User: How does an antibody grip a surface where greasy side chains sit among charged ones? It has to cover the former without stranding the latter away from water. My target is an N-acetyltransferase from Lactobacillus, and my binder is an antibody Fv.

Target sequence: MYNPQDPHQFFETYDNNDVLVCRWTMDQIDRKDGTVWVMNHFFFVPTEDSKKSMPRLLDDEMDTVLDIAKESGYPIWPLDPLIIDYFEKHPEFHQIWYHRPFKR

Starting Fv: VH: QVQLVQSGAEVKKPGASVKVSCKGSGYTFTDYTMHWVRQAPGQRLEWIGEILPSIGLAYYNQKFKGRVTLTVDISASTAYMELSSLRSEDTAVYYCARGNEPRSLLGGLAVWGQGTLVTVSS VL: DVVMTQSPLSLPVTPGEPASISCRSSQSLELLYGSIWLNWYLQKPGQSPQLLIYGASNRASGVPDRFSGSGSGTDFTLKISRVEAEDVGVYYCMQNLVPPHTFGQGTKVEIK

This is the structural model for those sequences.
């Protein structure tokens, strides 16, 4: 549950059997060019059911991330491989990607 | 010029602790993760853990079961690895390594320290 | 832990000849949207490791174009199109997808 008073956000997602399938964090840090959210920890439990629903699960979870970025006004610094993988493929996240890698 | 310079070789007895330093220069210390990797004689490289200096957030190889602590001193641009309860099998060269450029999509350990030999013997 | 397995473990080469090193992971290193989390390193005698390839196929800065990486899923290959004397050393693949990050056994490349 997002708490705007807490710079350290923690999220969990459960399947229909109340089994944890995803856990991630968003942590505010202050940089020289502004405050950013770091996403360094994204835990995904690959079960047969979660693998099938993973694209939809990620879309929903990343919508939450996008809403948090919009509400706070802070960009996202993705350090976790799964978040980087997602952001690279989804152009709507490039605008909130803190120091997004340049194309060469 | 980007450099990682590590503290000198250490000789320790079993049960002691060692703290290896890694000073970064030529780059913005808080923009990159810092990793620690060791190599026992004749063995493969082994990842110890990583730390994000800007918030002191560390992530560890569970193999070390709380014997390792990663810290940073941002003002000195220096990372530290402390390994406690040393055993003879901890004899190895310990490296610090900085991740690839922060704008790299896929990451890698692009800059390495010179290595610190830690010898554990009675 | 993800197990990384290299083949061969020893690779004697003649200068000017091609070389090929295989690396296999115990689980896929390719994520849903196509990113691959496999790196290659060279450790020359008496030196620290140096990054050659990241993301399976991207050459690190300053790495000659005779080095190339390929592969997907669980199977990866490092190729040297024409081995030079300075290419001797131990080559390691590494996965950086799942902590603990893990290395292969190493492939020792040496001149015949």
């Amino acid at each position: 549950m997002y708490n705007p008073q807490d710079p350290h956000q923690f999220f969990e997602t459960y399947d229909n059997n109340d089994v944890l399938v995803c856990r991630w964090t968003m942590d505010q840090i202050d940089r020289k060019d502004g405050t950013v959210w770091v996403m360094n920890h994204f835990f995904f439990v690959p079960t047969e059911d979660s693998k099938k629903s993973m694209p939809r699960l990620l879309d929903d979870e990343m919508d939450t991330v996008l809403d948090i970025a919009k509400e706070s006004g802070y960009p996202i610094w993705p350090l976790d491989p799964l978040i980087i993988d997602y952001f690279e493929k989804h152009p709507e996240f490039h605008q909130i990607w803190y120091h997004r890698p340049f194309k060469r | 010029q980007v450099q990682l310079v590590q503290s000198g070789a250490e000789v320790k007895k079993p049960g002691a602790s060692v703290k290896v330093s890694c000073k970064g220069s030529g780059y913005t210390f808080t923009d990159y993760t810092m990793h620690w990797v060791r190599q026992a004689p004749g063995q493969r490289l082994e990842w110890i853990g990583e730390i994000l200096p800007s918030i002191g957030l560390a992530y560890y190889n569970q193999k070390f079961k709380g014997r390792v602590t990663l810290t940073v001193d941002i003002s000195a641009s220096t990372a530290y690895m402390e390994l406690s309860s040393l055993r003879s099998e901890d004899t190895a060269v310990y490296y610090c390594a900085r991740g690839n450029e922060p704008r790299s999509l896929l990451g890698g350990l692009a800059v390495w320290g010179q290595g610190t030999l830690v010898t554990v013997s009675s | 832990d993800v197990v990384m397995t290299q083949s061969p473990l020893s690779l004697p080469v003649t200068p000017g000849e091609p070389a090929s090193i295989s690396c296999r992971s115990s689980q896929s290193l390719e994520l849903l949207y196509g990113s691959i989390w496999l790196n290659w390193y060279l450790q020359k005698p008496g030196q620290s490791p140096q990054l050659l390839i990241y993301g399976a196929s991207n050459r690190a800065s300053g790495v000659p174009d005779r080095f190339s990486g390929s592969g997907s899923g669980t199977d990866f290959t490092l190729k040297i199109s024409r081995v030079e004397a300075e290419d001797v050393g131990v080559y390691y693949c590494m996965q950086n997808l799942v902590p603990p990050h893990t290395f292969g056994q190493g492939t020792k490349v040496e001149i015949k």

Expert: It needs close packing together with well-placed polar partners. Here every structure is computed and every binding verdict is predicted from a modeled interface, not measured. HC and LC mark the binder's heavy and light chains, each numbered sequentially rather than by an antibody scheme.

At the start, LC CDR1 lies against the target helix carrying Pro81 and Asp85. HC CDR2 covers a patch including target Ile29, Trp77 and Leu79, while HC CDR3 reaches toward target Pro101.

User: Quick question: does HC Arg103Tyr make the binder bind the target better?

Expert: Yes, predicted binding goes up. The arginine, in CDR3, rests against target Pro101. The tyrosine instead lies against target Trp77, Tyr98 and His99, with a backbone hydrogen bond to that tryptophan. Elsewhere, HC Leu105 picks up target Leu79, and HC Tyr59 loses its packing with target His41. A neutral ring probably suits this aromatic cluster better than a positive charge does. This variant becomes the running best.

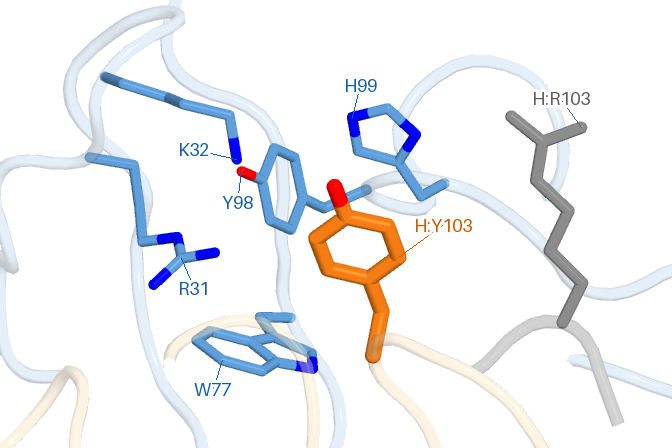
HC Arg103Tyr near target Trp77, Tyr98 and His99, with the old binder laid onto the new pose, the old side chain gray, the new one orange and target residues blue. In every panel, a dashed line is a polar contact in that particular model; a bond that most other predictions lack is treated as absent in the text.

User: Before I put HC Leu52Met/LC Tyr33Leu on the order sheet, tell me: does it hurt binding?

Expert: Yes, predicted binding suffers badly. In the running best, HC Leu52 in CDR2 touches target Leu79, while LC Tyr33 in CDR1 lies across target Asp85, Tyr86, Lys89 and His90 and makes a backbone hydrogen bond to the aspartate. The variant cannot be placed reliably, so its contacts are unknown, and this trial cannot divide the blame. Neither edit is kept.

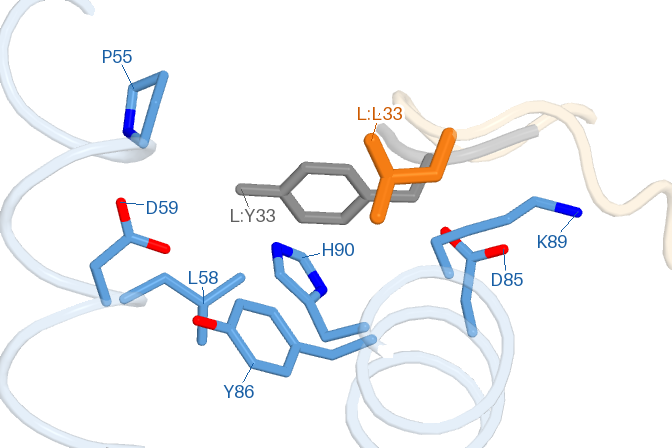
LC Tyr33Leu with target Asp85, Tyr86, Lys89 and His90.

User: Does the LC Leu31Tyr variant hold on to the target more tightly?

Expert: Seemingly not; its predicted grip loosens sharply. This CDR1 leucine fits against Pro81 and Asp85 on the target helix. With tyrosine, no trustworthy binding arrangement emerges. The longer, rigid side chain may crowd a snug spot, though no contacts are available to confirm that. Leucine stays.

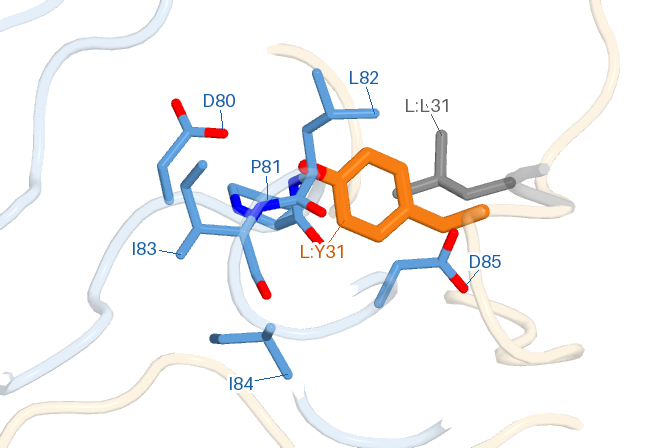
LC Leu31Tyr, laid onto the earlier design's pose, beside target Pro81, Leu82 and Asp85.

User: Does HC Leu105Pro improve binding?

Expert: Yes, binding is predicted to rise. At this CDR3 position, leucine touches only target Leu79, whereas proline keeps that contact and adds target Ile84. Its compact ring plausibly fits this hydrophobic patch better, and its restricted backbone may steady the loop. The edit joins HC Tyr103 in the running best.

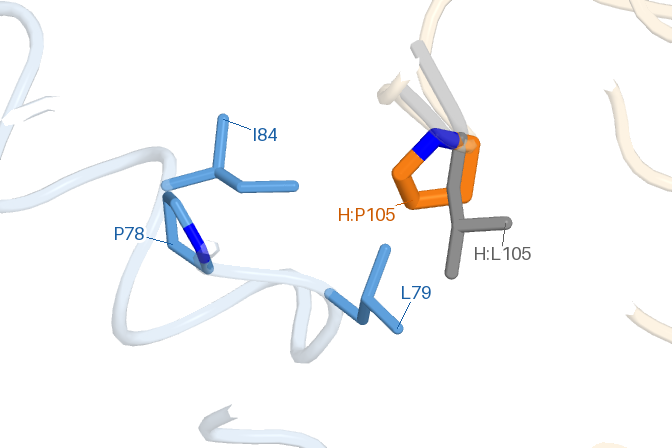
HC Leu105Pro with target Pro78, Leu79 and Ile84.

User: Would ordering HC Leu106Lys/LC Asn58Glu cost me any binding?

Expert: No, it is actually predicted to help. HC Leu106 in CDR3 only grazes target Glu88, while the lysine forms a salt bridge with it, despite coming close to the positive target Arg104. LC Asn58 in CDR2 brushes that arginine, and the glutamate replacing it has no lasting target contact. The salt bridge is a tempting explanation, but the glutamate could contribute longer-range attraction, and neither edit is tested alone. Both enter the running best.

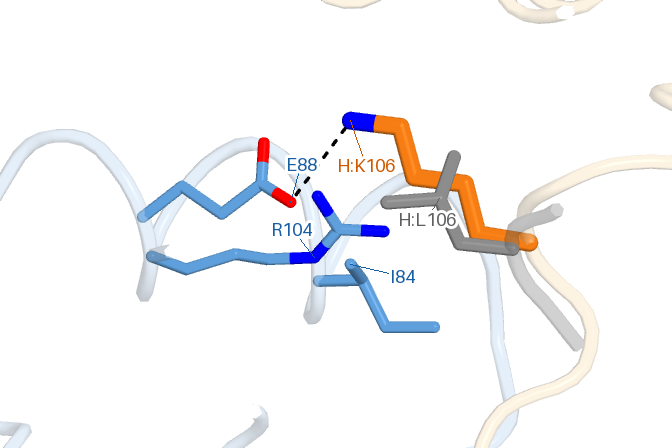
HC Leu106Lys with target Ile84, Glu88 and Arg104.

User: Does the LC Leu32Gly variant hold on more tightly?

Expert: Seemingly not; its modeled grip loosens. Glycine preserves this CDR1 position's backbone hydrogen bond to target Asp85 but gives up the leucine's contact with target Pro55. Lost hydrophobic packing is the likely cost, perhaps along with a floppier loop. The running best keeps leucine.

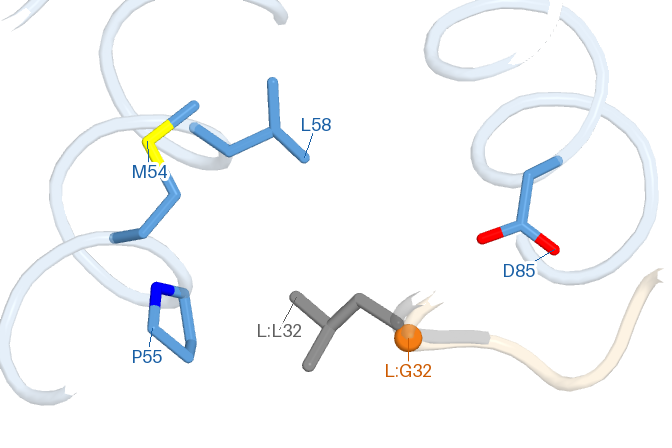
LC Leu32Gly with target Met54, Pro55, Leu58 and Asp85.

User: Does LC Tyr33Phe make it bind better?

Expert: No, it is predicted to bind worse. Phenylalanine retains the backbone hydrogen bond to target Asp85 and the same packing against target Asp85, Tyr86, Lys89 and His90. The tyrosine's hydroxyl seems to matter, but the contacts do not show why. The edit is dropped.

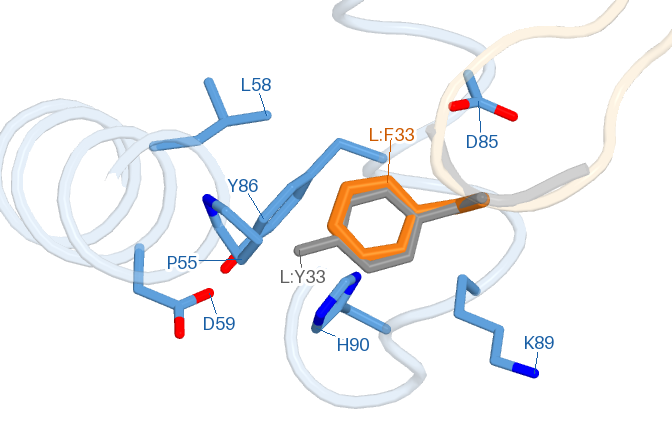
LC Tyr33Phe among target Asp59, Asp85, Tyr86, Lys89 and His90.

User: Before I order HC Tyr103Lys, does it hurt binding?

Expert: Yes, computed binding suffers greatly. Like tyrosine, lysine lies along target Trp77, Tyr98 and His99 and makes the backbone hydrogen bond, and it even adds a hydrogen bond to the histidine. However, its charge sits near target Arg31. Repulsion and loss of the ring probably outweigh the new bond, consistent with arginine also trailing tyrosine here. Tyrosine remains.

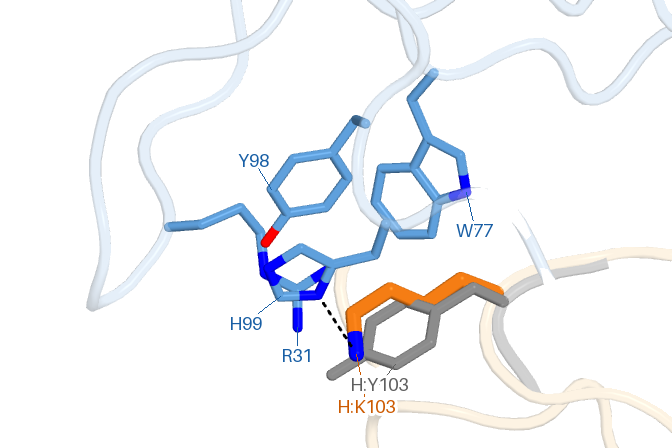
HC Tyr103Lys with target Arg31, Trp77, Tyr98 and His99.

User: Is the hold any tighter with LC Trp37Val?

Expert: Seemingly not; the predicted hold is far weaker. This CDR1 tryptophan covers Pro81 and Ile84 on the target helix. The valine variant has no dependable placement, so I can only infer that a small branched side chain cannot replace the broad indole surface. Tryptophan is retained.

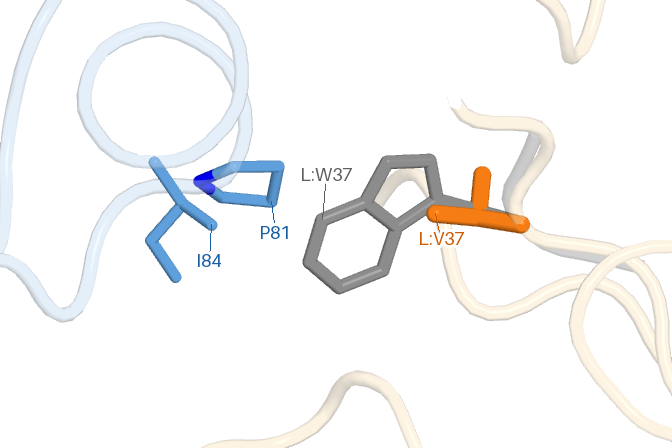
LC Trp37Val, laid onto the earlier design's pose, beside target Pro81 and Ile84.

User: Quick question: does HC Tyr103Thr give better binding?

Expert: No, predicted binding falls. Threonine keeps the backbone hydrogen bond to target Trp77, still touches target Trp77, Tyr98 and His99, and adds a hydrogen bond to the histidine's backbone. It presumably covers those neighbors less fully than a ring does. Being uncharged may explain why it costs less than lysine. The running best is unchanged.

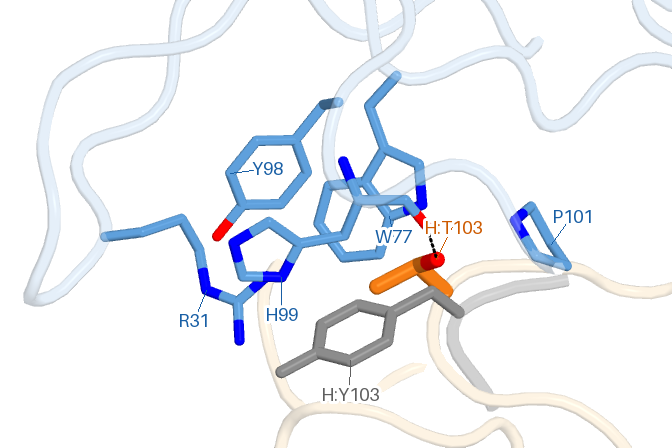
HC Tyr103Thr with target Trp77, Tyr98, His99 and Pro101.

User: If HC Pro105Leu goes on the order sheet, does binding suffer?

Expert: Yes, the predicted loss is large. Restoring leucine keeps target Leu79 but loses target Ile84. CDR2 contacts shift too: HC Leu52 trades target Trp77 for Leu79, and HC Ser54 meets target Arg31. This reversal supports the idea that proline provides both fit and loop shape, so proline stays.

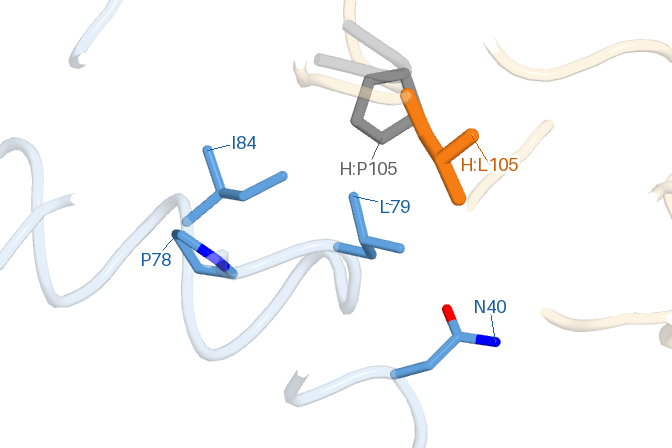
HC Pro105Leu with target Asn40, Pro78, Leu79 and Ile84.

User: Does the LC Ser35Lys variant grip more tightly?

Expert: Seemingly not; its computed grip is much looser. This CDR1 serine nestles against target Asp85, hydrogen bonding through both backbone and side chain. The lysine variant yields no credible docked structure. A positive charge beside an aspartate sounds attractive, but the long side chain probably cannot reproduce serine's short-range geometry. Serine is kept.

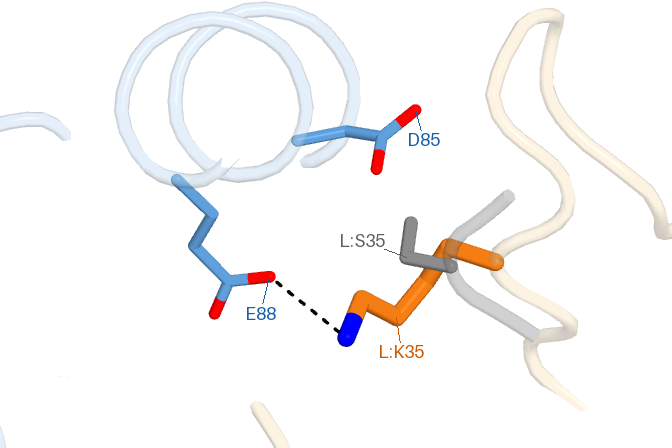
LC Ser35Lys with target Asp85 and Glu88.

User: Does HC Glu101Asp/LC Tyr33Phe bind the target better?

Expert: No, it is expected to bind worse. HC Glu101 in CDR3 just skims target Pro101, and the shorter aspartate finds no consistent partner. LC Phe33 reproduces the tyrosine's contacts, so the interface offers little explanation. LC Tyr33Phe alone is already unfavorable and could account for the decline, leaving the HC edit's effect uncertain. Neither is carried forward.

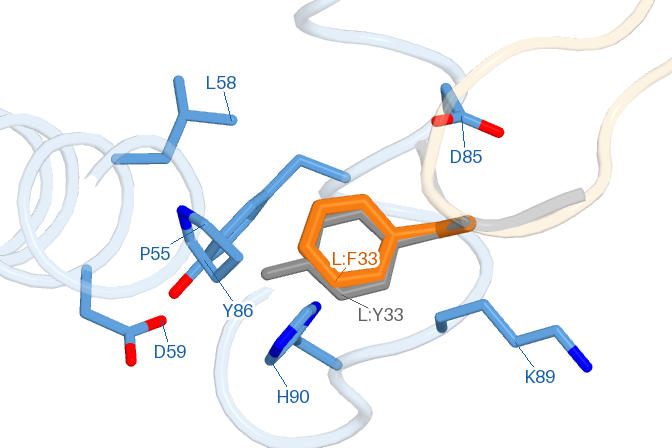
LC Tyr33Phe with target Asp85, Tyr86, Lys89 and His90.

User: Before I order HC Tyr103His/LC Ser35Pro, tell me: does it hurt?

Expert: Yes, predicted binding drops steeply. The original residues engage the target's Trp77 cluster and Asp85 respectively, but the variant's position is too uncertain to read contacts from. Histidine offers a smaller, more polar ring, and proline lacks both serine's hydroxyl and its backbone NH. Either change could be harmful, and their effects cannot be separated. Both are set aside.

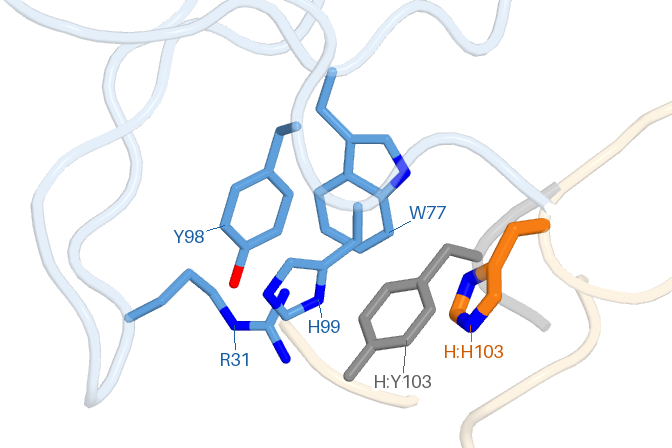
HC Tyr103His with target Arg31, Trp77, Tyr98 and His99.

User: Does LC Tyr33Leu by itself hold on more tightly?

Expert: Seemingly not; its modeled grip weakens greatly. Leucine still touches target Asp85, Tyr86 and Lys89 and adds a backbone hydrogen bond to the lysine, but no longer reaches target His90. Although LC Leu32 gains target Met54, it and LC Gly34 lose their backbone hydrogen bonds to target Asp85, and LC Trp37 parts from target Ile84. The ring appears to help seat the whole loop. This edit could also suffice to explain the earlier result with HC Leu52Met. Tyrosine stays.

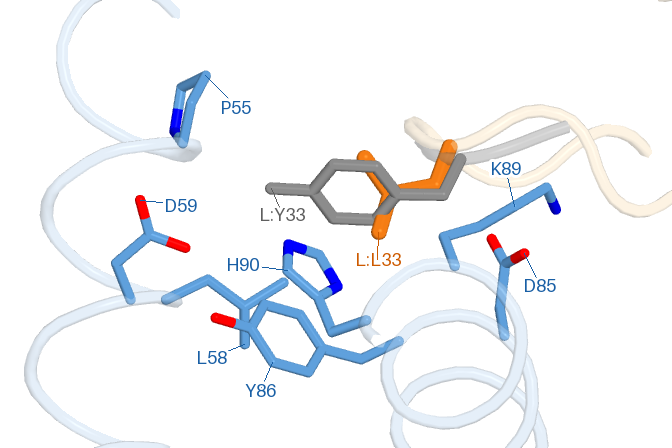
LC Tyr33Leu among target Pro55, Asp85, Tyr86, Lys89 and His90.

User: Does LC Tyr33Ile make it bind better?

Expert: No, it is predicted to bind far worse. Isoleucine keeps the backbone hydrogen bond and touches target Asp85 and Lys89, but loses target Tyr86 and His90. Target Asp85 also loses its bond from LC Gly34 and packing from LC Ser35, while HC Tyr59 loses a hydrogen bond to target Asn40. New contacts, including HC Thr30 with target Arg31 and LC Leu31 with target Leu82, apparently do not compensate. Both aliphatic replacements cost more than phenylalanine, suggesting that this site prefers a flat ring. The edit is not kept.

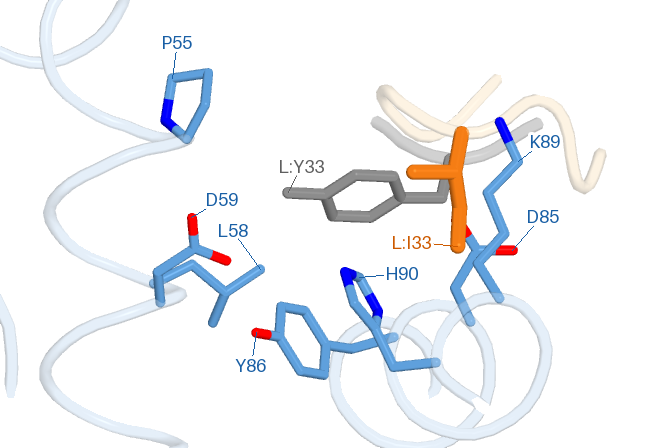
LC Tyr33Ile with target Asp85, Tyr86, Lys89 and His90.

User: Which design is best overall?

Expert: It carries HC Arg103Tyr/HC Leu105Pro/HC Leu106Lys/LC Asn58Glu. Its predicted binding is far better than the starting design's, and its interface is modeled with confidence.

Final Fv: VH: QVQLVQSGAEVKKPGASVKVSCKGSGYTFTDYTMHWVRQAPGQRLEWIGEILPSIGLAYYNQKFKGRVTLTVDISASTAYMELSSLRSEDTAVYYCARGNEPYSPKGGLAVWGQGTLVTVSS VL: DVVMTQSPLSLPVTPGEPASISCRSSQSLELLYGSIWLNWYLQKPGQSPQLLIYGASERASGVPDRFSGSGSGTDFTLKISRVEAEDVGVYYCMQNLVPPHTFGQGTKVEIK

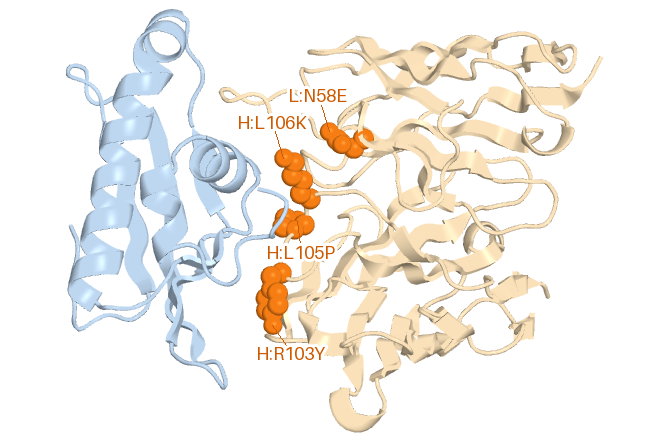
The whole final complex, with the target pale blue, the binder pale orange and side chains that differ from the start as orange spheres.

User: So what does this target want from a binder?

Expert: The predictions favor an LC CDR1 wrapped around target Asp85, with backbone hydrogen bonds from LC Leu32 through Ser35 and a small hydroxyl side chain at LC 35. Around that polar center, they favor leucines at LC 31 and 32, tyrosine with both ring and hydroxyl at LC 33, and a broad tryptophan at LC 37 over target Pro81 and Ile84.

In HC CDR3, they favor a neutral aromatic, tyrosine, at 103 against target Trp77, Tyr98 and His99, and proline at 105 against target Leu79 and Ile84. HC Lys106, facing target Glu88, is supported only in combination with LC Glu58.

They argue against positive charge at HC 103, larger side chains at LC 31 or 35, and trimming those at LC 32, LC 33, LC 37 or HC 103. In these models, an extra hydrogen bond does not repay the loss of a well-fitting ring.